# Fitting a nanobody to a mixed surface on a secreted protein

How can a binder cover oily side chains without stranding the charges beside them? This site, built largely from strands, mixes leucine, isoleucine and tyrosine with aspartate and arginine. Burying hydrocarbon is generally favorable, but a polar group that loses its water needs a new partner.

The target is a secreted protein, possibly just one domain of it: MTCRLAKWRVRLHVERTRHVDCSAPDPSGALDDAYEYDIYRFVDGERCLIARSYIDTPREAHFLSMEIAGKSRLLKDADLLDPLWLFAQAQLRREGKLQLCWLSGRDNGYEPVPADSTSLE

The starting binder is a nanobody (VHH): QVQLQESGGGLVQAGGSLRLSCAASGFFFFWYPFGWYRQAPGKEREFVAWIFAEVKTTYADSVKGRFTISRDNAKNTVYLQMNSLKPEDTAVYYCARRPPGGDSRPVYWGQGTQVTVSS

All structures and binding outcomes here are computed predictions, not laboratory measurements. Residues are numbered sequentially along each chain, not by an antibody scheme, and CDR1 to CDR3 are the nanobody's binding loops. Each candidate carries script-chosen mutations in the binder and is compared with the parent, the best design so far.

## 1. Trp31 to Lys, Val107 to Tyr

Should we expect this candidate to bind worse than the parent?

Prediction: Yes, far worse.

In the parent, Trp31 in CDR1 rests on target Ile39, Ile50 and Leu64, while Val107 in CDR3 meets target Asp21, Cys22, Ser23 and Tyr35. The candidate cannot be placed reliably. Lysine plausibly suits the oily patch poorly, though tyrosine's bulk could also matter.

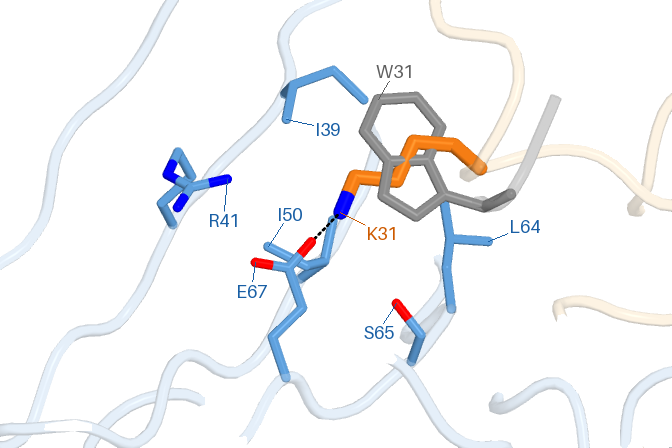
Trp31 to Lys near target Ile39, Ile50 and Leu64, with the old side chain gray, the new one orange and target residues blue. In every panel, a dashed line is a polar contact in that particular model; the description keeps to bonds found in a majority of the models.

## 2. Phe30 to Tyr, Lys56 to Thr, Gly101 to Ala

Is this a predicted gain or loss for binding?

Prediction: A large loss.

Phe30 in CDR1 lies against target Ser72 and Arg73. Lys56 in CDR2 only grazes target Gly105 and Asn108, and Gly101 in CDR3 skims target Arg52 and Tyr110. The candidate's position is uncertain, and these contacts do not explain so large a drop.

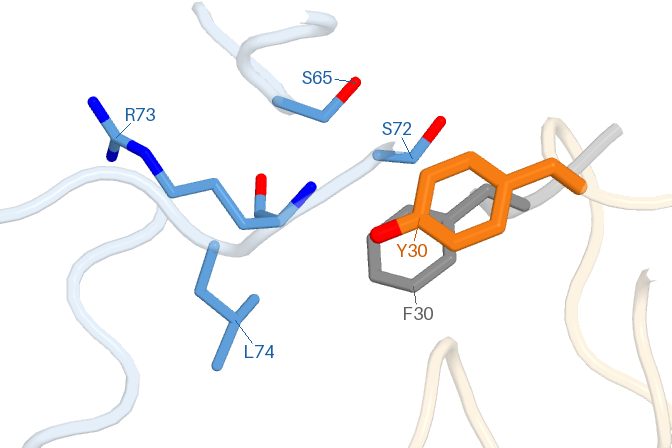
Phe30 to Tyr, overlaid on the parent's pose, near target Ser72 and Arg73.

## 3. Trp31 to Lys, Pro99 to Gly

In what direction, if any, does modelled binding move?

Prediction: Sharply downward.

Trp31 again gives up the ring covering target Ile39, Ile50 and Leu64. Pro99 in CDR3 sits against target Asp21 and Tyr35, and glycine there may loosen the loop as well as remove contact surface. No dependable pose emerges, and either mutation could be responsible.

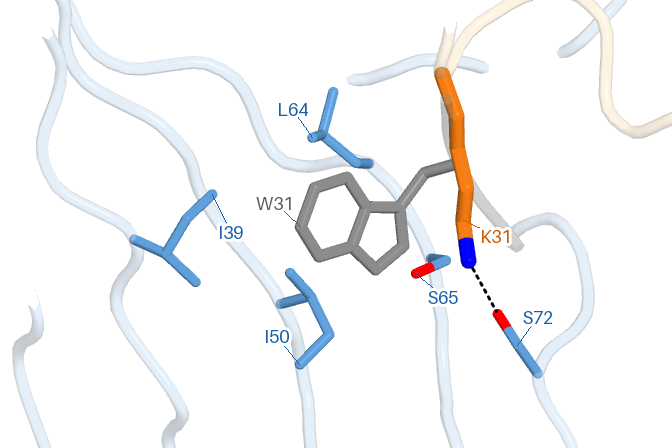
Trp31 to Lys beside target Ile39, Ile50 and Leu64.

## 4. Lys56 to Leu, Pro106 to Glu

Is this candidate expected to outperform the parent?

Prediction: No, it underperforms badly.

Both positions are peripheral: Lys56 brushes target Gly105 and Asn108, and Pro106 in CDR3 brushes target Asp33. Glutamate might repel that aspartate or relax a bend held by proline, but there is no trustworthy complex to check.

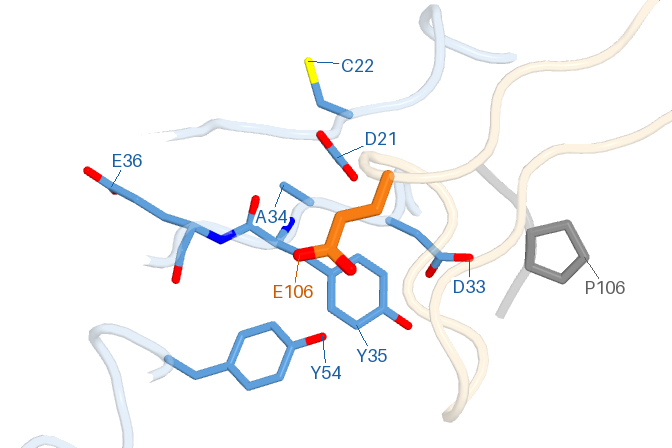
Pro106 to Glu, overlaid on the parent's pose, near target Asp33 and Tyr35.

## 5. Phe30 to Ser, Lys56 to Gln

Which is predicted to bind more strongly, candidate or parent?

Prediction: The candidate appears stronger.

Position 30 trades contact with target Ser72 and Arg73 for a hydrogen bond to target Glu67. Gln56 reaches target Leu74 and hydrogen-bonds to target Asn108, which lysine only grazes. The binder also shifts, bringing Trp31 against target His19, and both Pro99 and Asp103 to target Tyr54.

Neutral hydrogen-bonding groups may suit these polar partners, but neither mutation can take sole credit. This candidate becomes the parent.

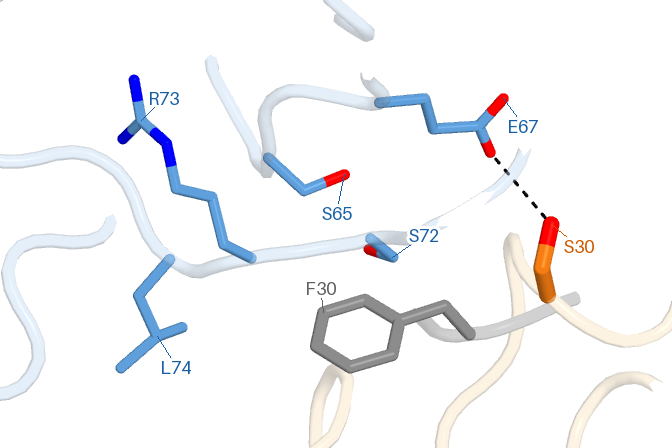
Phe30 to Ser among target Glu67, Ser72 and Arg73.

## 6. Pro100 to Asp, Ser104 to Trp

Which word fits the predicted binding, stronger or weaker?

Prediction: Weaker, by a wide margin.

In CDR3, Pro100 leans on target Tyr37 and Ile39, and its backbone hydrogen-bonds to target Arg52. Ser104 touches target Tyr35. The candidate finds no convincing placement, suggesting that the added charge and bulk are not accommodated in this particular sequence.

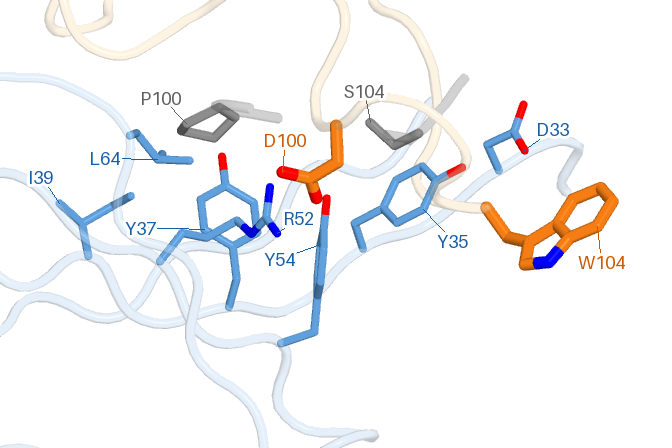
Pro100 to Asp and Ser104 to Trp, overlaid on the parent's pose, near target Tyr35, Tyr37 and Arg52.

## 7. Pro100 to Glu, Arg105 to Lys

Should we expect poorer binding than the parent's?

Prediction: Yes, much poorer.

Glutamate replaces the ring lying against target Tyr37 and Ile39. Arg105 in CDR3 forms a salt bridge with target Asp33 and a backbone hydrogen bond to target Tyr35. Lysine keeps the charge but lacks arginine's flat, branched tip, which might matter. The new contacts are unresolved.

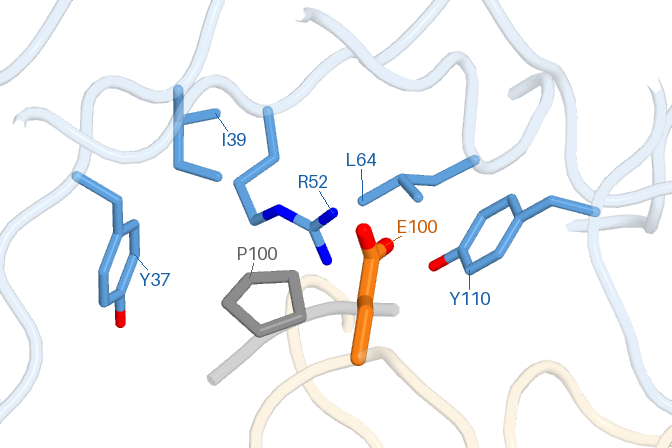
Pro100 to Glu, overlaid on the parent's pose, near target Tyr37, Ile39 and Arg52.

## 8. Trp31 to Lys, Asp103 to Ser

Does computed binding show a gain or a loss?

Prediction: A heavy loss.

The parent's Trp31 contacts target His19, Ile39, Arg41 and Ile50. Its Asp103 pairs with target Arg52, hydrogen-bonds to target Tyr54 and touches target Tyr110. The candidate has no reliable pose, and removing either an aromatic cover or a salt bridge could be costly.

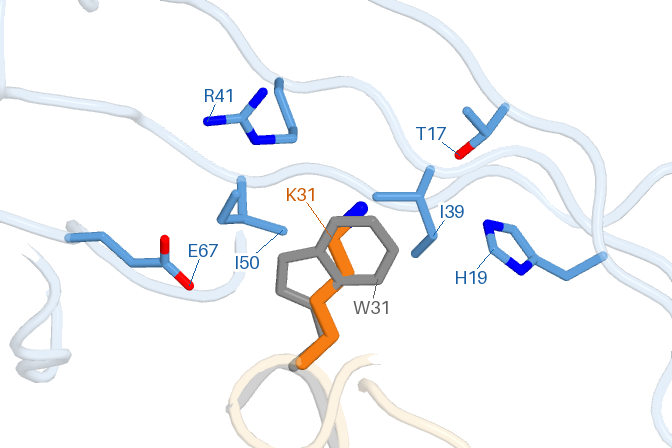
Trp31 to Lys, overlaid on the parent's pose, near target His19, Ile39, Arg41 and Ile50.

## 9. Glu54 to Tyr, Pro100 to Ile

Which way, if any, do these mutations move predicted binding?

Prediction: Steeply downward.

Glu54 in CDR2 hardly reaches target Lys71 and Ser72. Isoleucine keeps position 100 nonpolar, seemingly a match for target Tyr37 and Ile39, yet the binder's placement becomes uncertain. Shape may matter more than oiliness there, unless the new tyrosine is responsible.

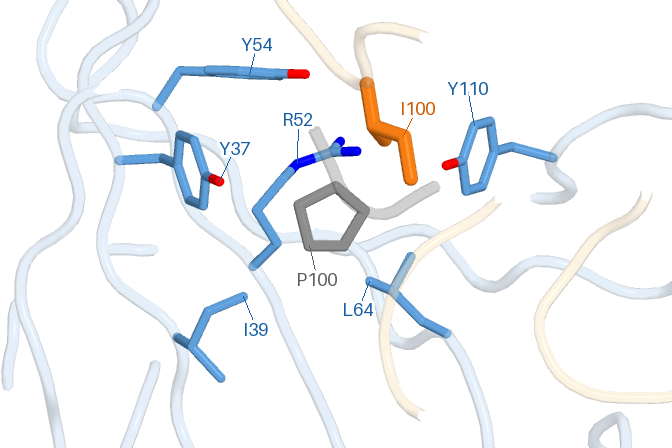
Pro100 to Ile, overlaid on the parent's pose, near target Tyr37 and Ile39.

## 10. Phe28 to Asn, Ser104 to Trp, Arg105 to Asn

Is it fair to expect this candidate to outperform the parent?

Prediction: No, it falls far short.

Phe28 in CDR1 skims target Glu67, Ser104 meets target Tyr35, and Arg105 pairs with target Asp33. Neutral asparagine cannot preserve that salt bridge. This is a possible cause, although simultaneous mutations and an unsettled pose leave it open.

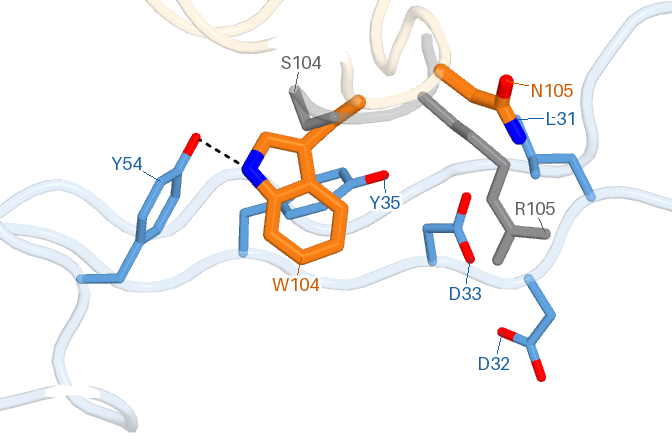
Ser104 to Trp and Arg105 to Asn near target Asp33, Tyr35 and Tyr54.

## 11. Pro100 to Asp, Ser104 to Trp, Arg105 to Asn

Which ranks higher in modelled binding, this candidate or the parent?

Prediction: The parent, by far.

This is candidate 6 with the charged partner of target Asp33 also removed, and it likewise lacks a credible placement. Because candidate 6 already fares so poorly, the result says little about Asn105 itself.

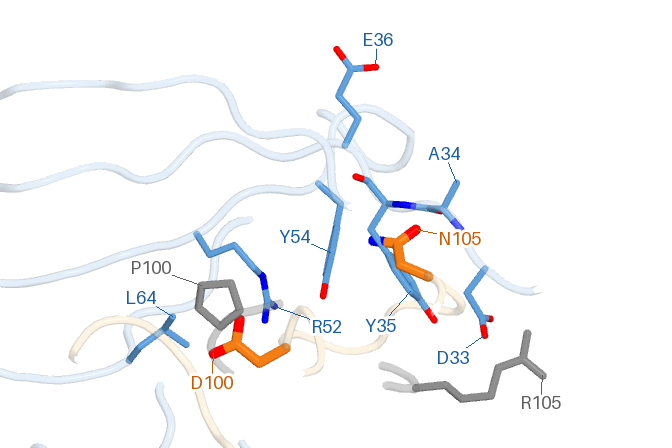
Pro100 to Asp and Arg105 to Asn, overlaid on the parent's pose, near target Asp33 and Arg52.

## 12. Ala53 to Ser, Pro99 to Ala

Is binding expected to be stronger or weaker?

Prediction: Much weaker.

Ala53 in CDR2 touches target Leu74, and Pro99 nestles among target Tyr35, Tyr37 and Tyr54. Serine brings a hydroxyl to a nonpolar contact, while alanine lacks the rigid ring that often fits against aromatic faces. Either might explain the loss, but the new arrangement is unclear.

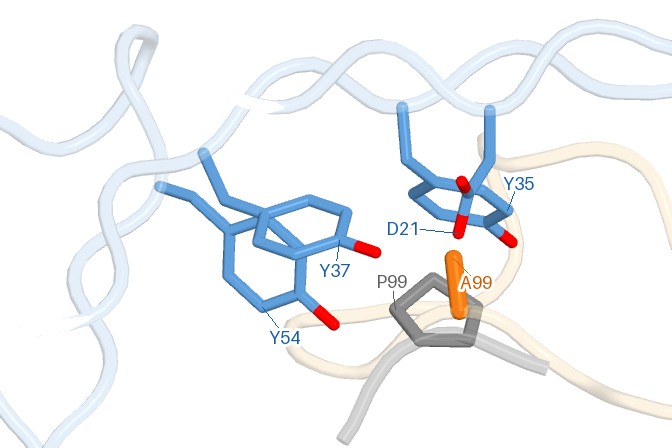
Pro99 to Ala, overlaid on the parent's pose, near target Tyr35, Tyr37 and Tyr54.

## 13. Phe28 to Arg, Pro99 to Met, Pro106 to Tyr

Is this candidate predicted to bind worse than the parent?

Prediction: Yes, far worse.

Phe28 and Pro106 make only glancing contact with target Glu67 and Asp33, respectively, whereas Pro99 sits among the target's tyrosines. No firm pose results. Replacing both prolines may leave CDR3 too flexible, even though methionine is hydrophobic.

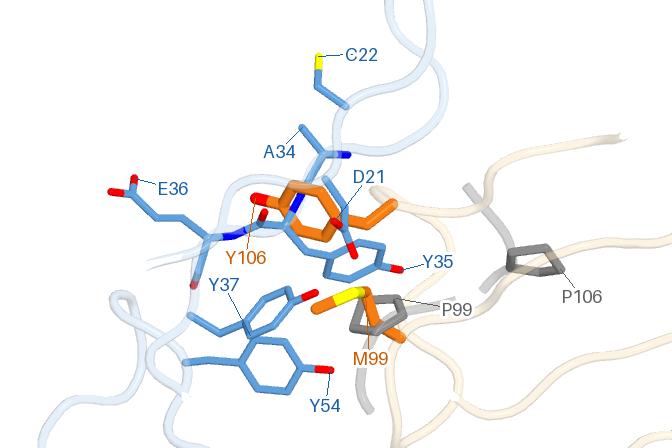
Pro99 to Met and Pro106 to Tyr, overlaid on the parent's pose, near target Tyr35, Tyr37 and Tyr54.

## 14. Gln56 to Lys, Pro100 to Asp, Ser104 to Trp

Is this combination a gain or a loss for predicted binding?

Prediction: A gain.

The binder shifts. Position 100 leaves target Tyr37 and Ile39, and its new aspartate forms a salt bridge with target Arg52, hydrogen-bonds to target His62 and Tyr110, and touches target Tyr54. These partners plausibly repay the charge for losing water. Trp104 spans target Tyr35 and Tyr54, where serine meets only the former.

Lys56 rests against target Asn108, giving up glutamine's hydrogen bond and its contact with target Leu74. In CDR1, Phe28 gains target Ser72, Ser30 exchanges target Glu67 for Leu74, and Trp31 exchanges target His19 and Arg41 for Leu64.

Candidate 6 differs only in having Gln56, so lysine makes the difference in this background, although its modest contact does not explain why. This candidate becomes the parent.

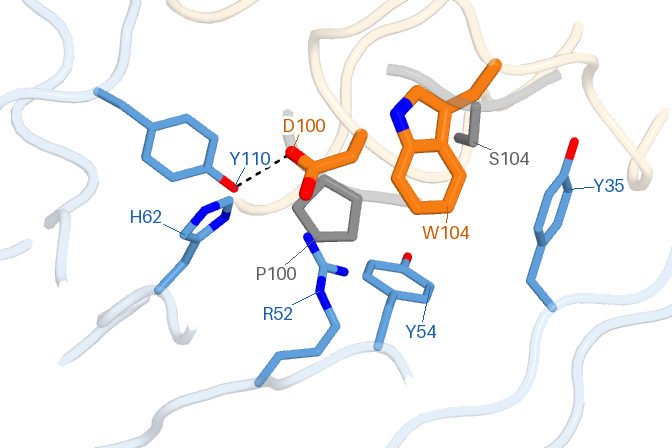
Pro100 to Asp and Ser104 to Trp, with the old binder overlaid on the new pose, near target Tyr35, Arg52, Tyr54, His62 and Tyr110.

## 15. Phe28 to Ile, Pro99 to Ala, Val107 to Tyr

In which direction, if any, does computed binding go?

Prediction: Far downward.

Phe28 now covers target Ser65, Ser72 and Arg73, Pro99 lies against target Tyr35 and Tyr54, and Val107 fits beside target Asp21, Cys22, Asp33 and Tyr35. The candidate cannot be positioned with confidence. Smaller side chains at 28 and 99 might leave gaps, while a larger one at 107 might crowd its neighbors.

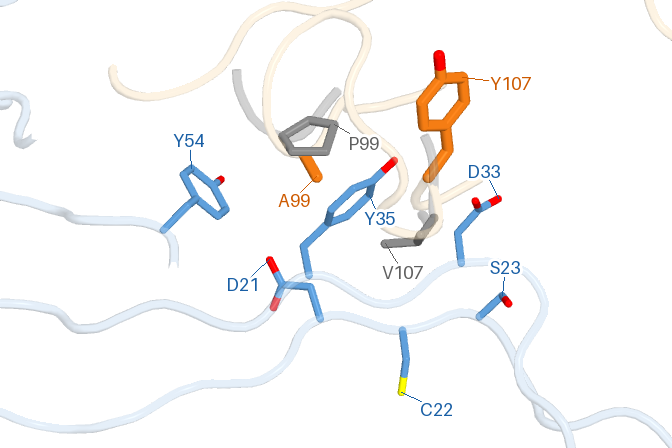
Val107 to Tyr and Pro99 to Ala, overlaid on the parent's pose, near target Asp21, Tyr35 and Tyr54.

## 16. Val55 to Thr, Pro99 to Ala, Pro106 to Ile

Does this candidate outperform the parent in modelled binding?

Prediction: No, it greatly underperforms.

Val55 in CDR2 contacts target Asp107, and Pro106 just reaches target Asp33. Besides its ring contacts, Pro99 makes backbone hydrogen bonds to target Arg52 and Tyr54. The new geometry is uncertain, but repeated losses make the replacement of Pro99 a reasonable suspect.

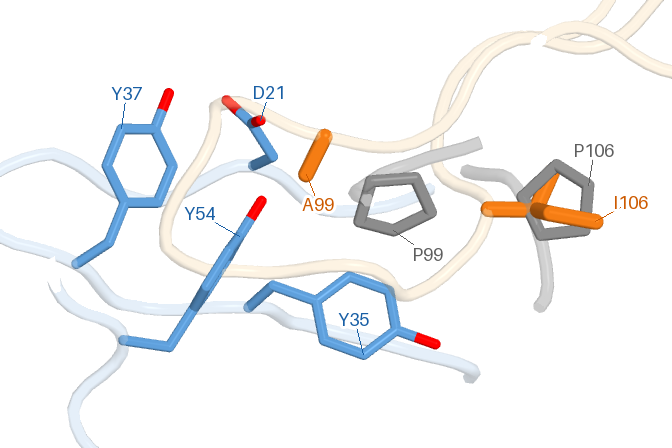
Pro99 to Ala and Pro106 to Ile, overlaid on the parent's pose, near target Tyr35 and Tyr54.

## 17. Tyr32 to Glu, Val107 to Tyr

Which is expected to hold the target more strongly, candidate or parent?

Prediction: The parent, by a large margin.

The candidate adopts a different pose. Glu32 in CDR1 forms a salt bridge with target Arg52, which tyrosine only brushes. Tyr107 merely skims target Ser23 and Tyr35, losing valine's close fit. Glu32 may compete with the binder's Asp100 for the same arginine, or Tyr107 may displace CDR3. A new salt bridge does not guarantee a better design.

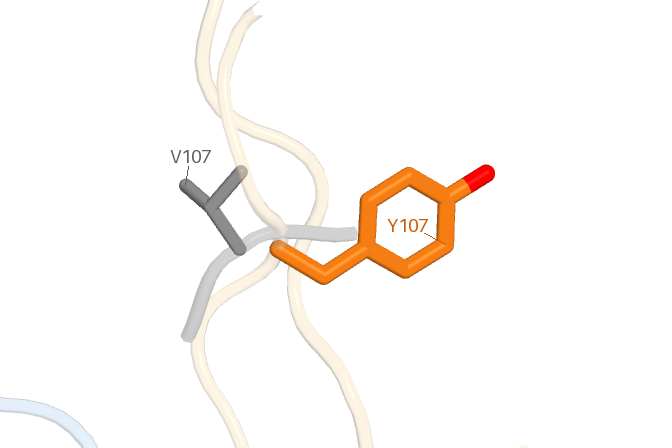
Val107 to Tyr, with the old binder overlaid on the new pose and no target residue close enough to draw.

## What this target wants from a binder

Candidate 14 is the best design overall: QVQLQESGGGLVQAGGSLRLSCAASGFFFSWYPFGWYRQAPGKEREFVAWIFAEVKTTYADSVKGRFTISRDNAKNTVYLQMNSLKPEDTAVYYCARRPDGGDWRPVYWGQGTQVTVSS

Its net mutations are Phe30 to Ser, Pro100 to Asp and Ser104 to Trp, since position 56 returns to lysine. It is predicted to bind far better than the starting design, with moderate confidence in the modelled interface.

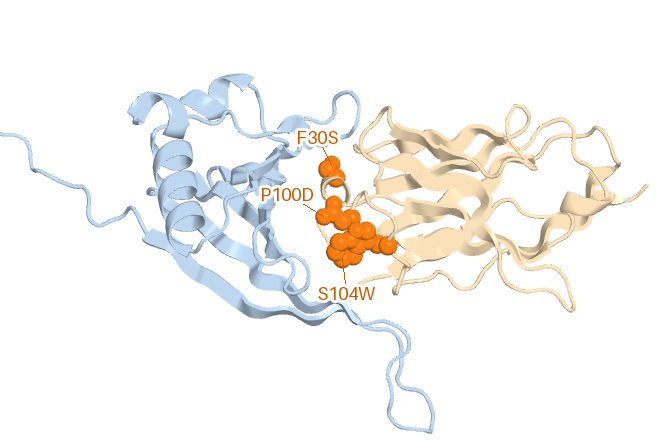
The final complex, with the target pale blue, the binder pale orange and side chains that differ from the start as orange spheres.

The predictions favor a CDR3 that combines rings with matched charges. Pro99 and Trp104 lie against target Tyr35 and Tyr54, and compact Val107 fits beside target Cys22 and Tyr35. Asp100 pairs with target Arg52, Arg105 with target Asp33, and Arg97 with target Asp21, which also takes a hydrogen bond from the binder's Tyr108.

In CDR1, they favor aromatic cover: Trp31 over target Ile39, Ile50 and Leu64, and Phe28 over target Ser72 and Arg73, with small Ser30 beside target Leu74. In CDR2, Phe52 covers target Leu103, Gly109 and Tyr110, and lysine is preferred to glutamine at 56 when Asp100 and Trp104 are present.

The predictions disfavor every candidate that puts lysine at 31 or tyrosine at 107, or that replaces Pro99, Arg105 or Pro106. Those mutations always come with others, so they are provisional things to avoid. Side chains here are best judged in combination, because the same mutations can lose in one background and win in another.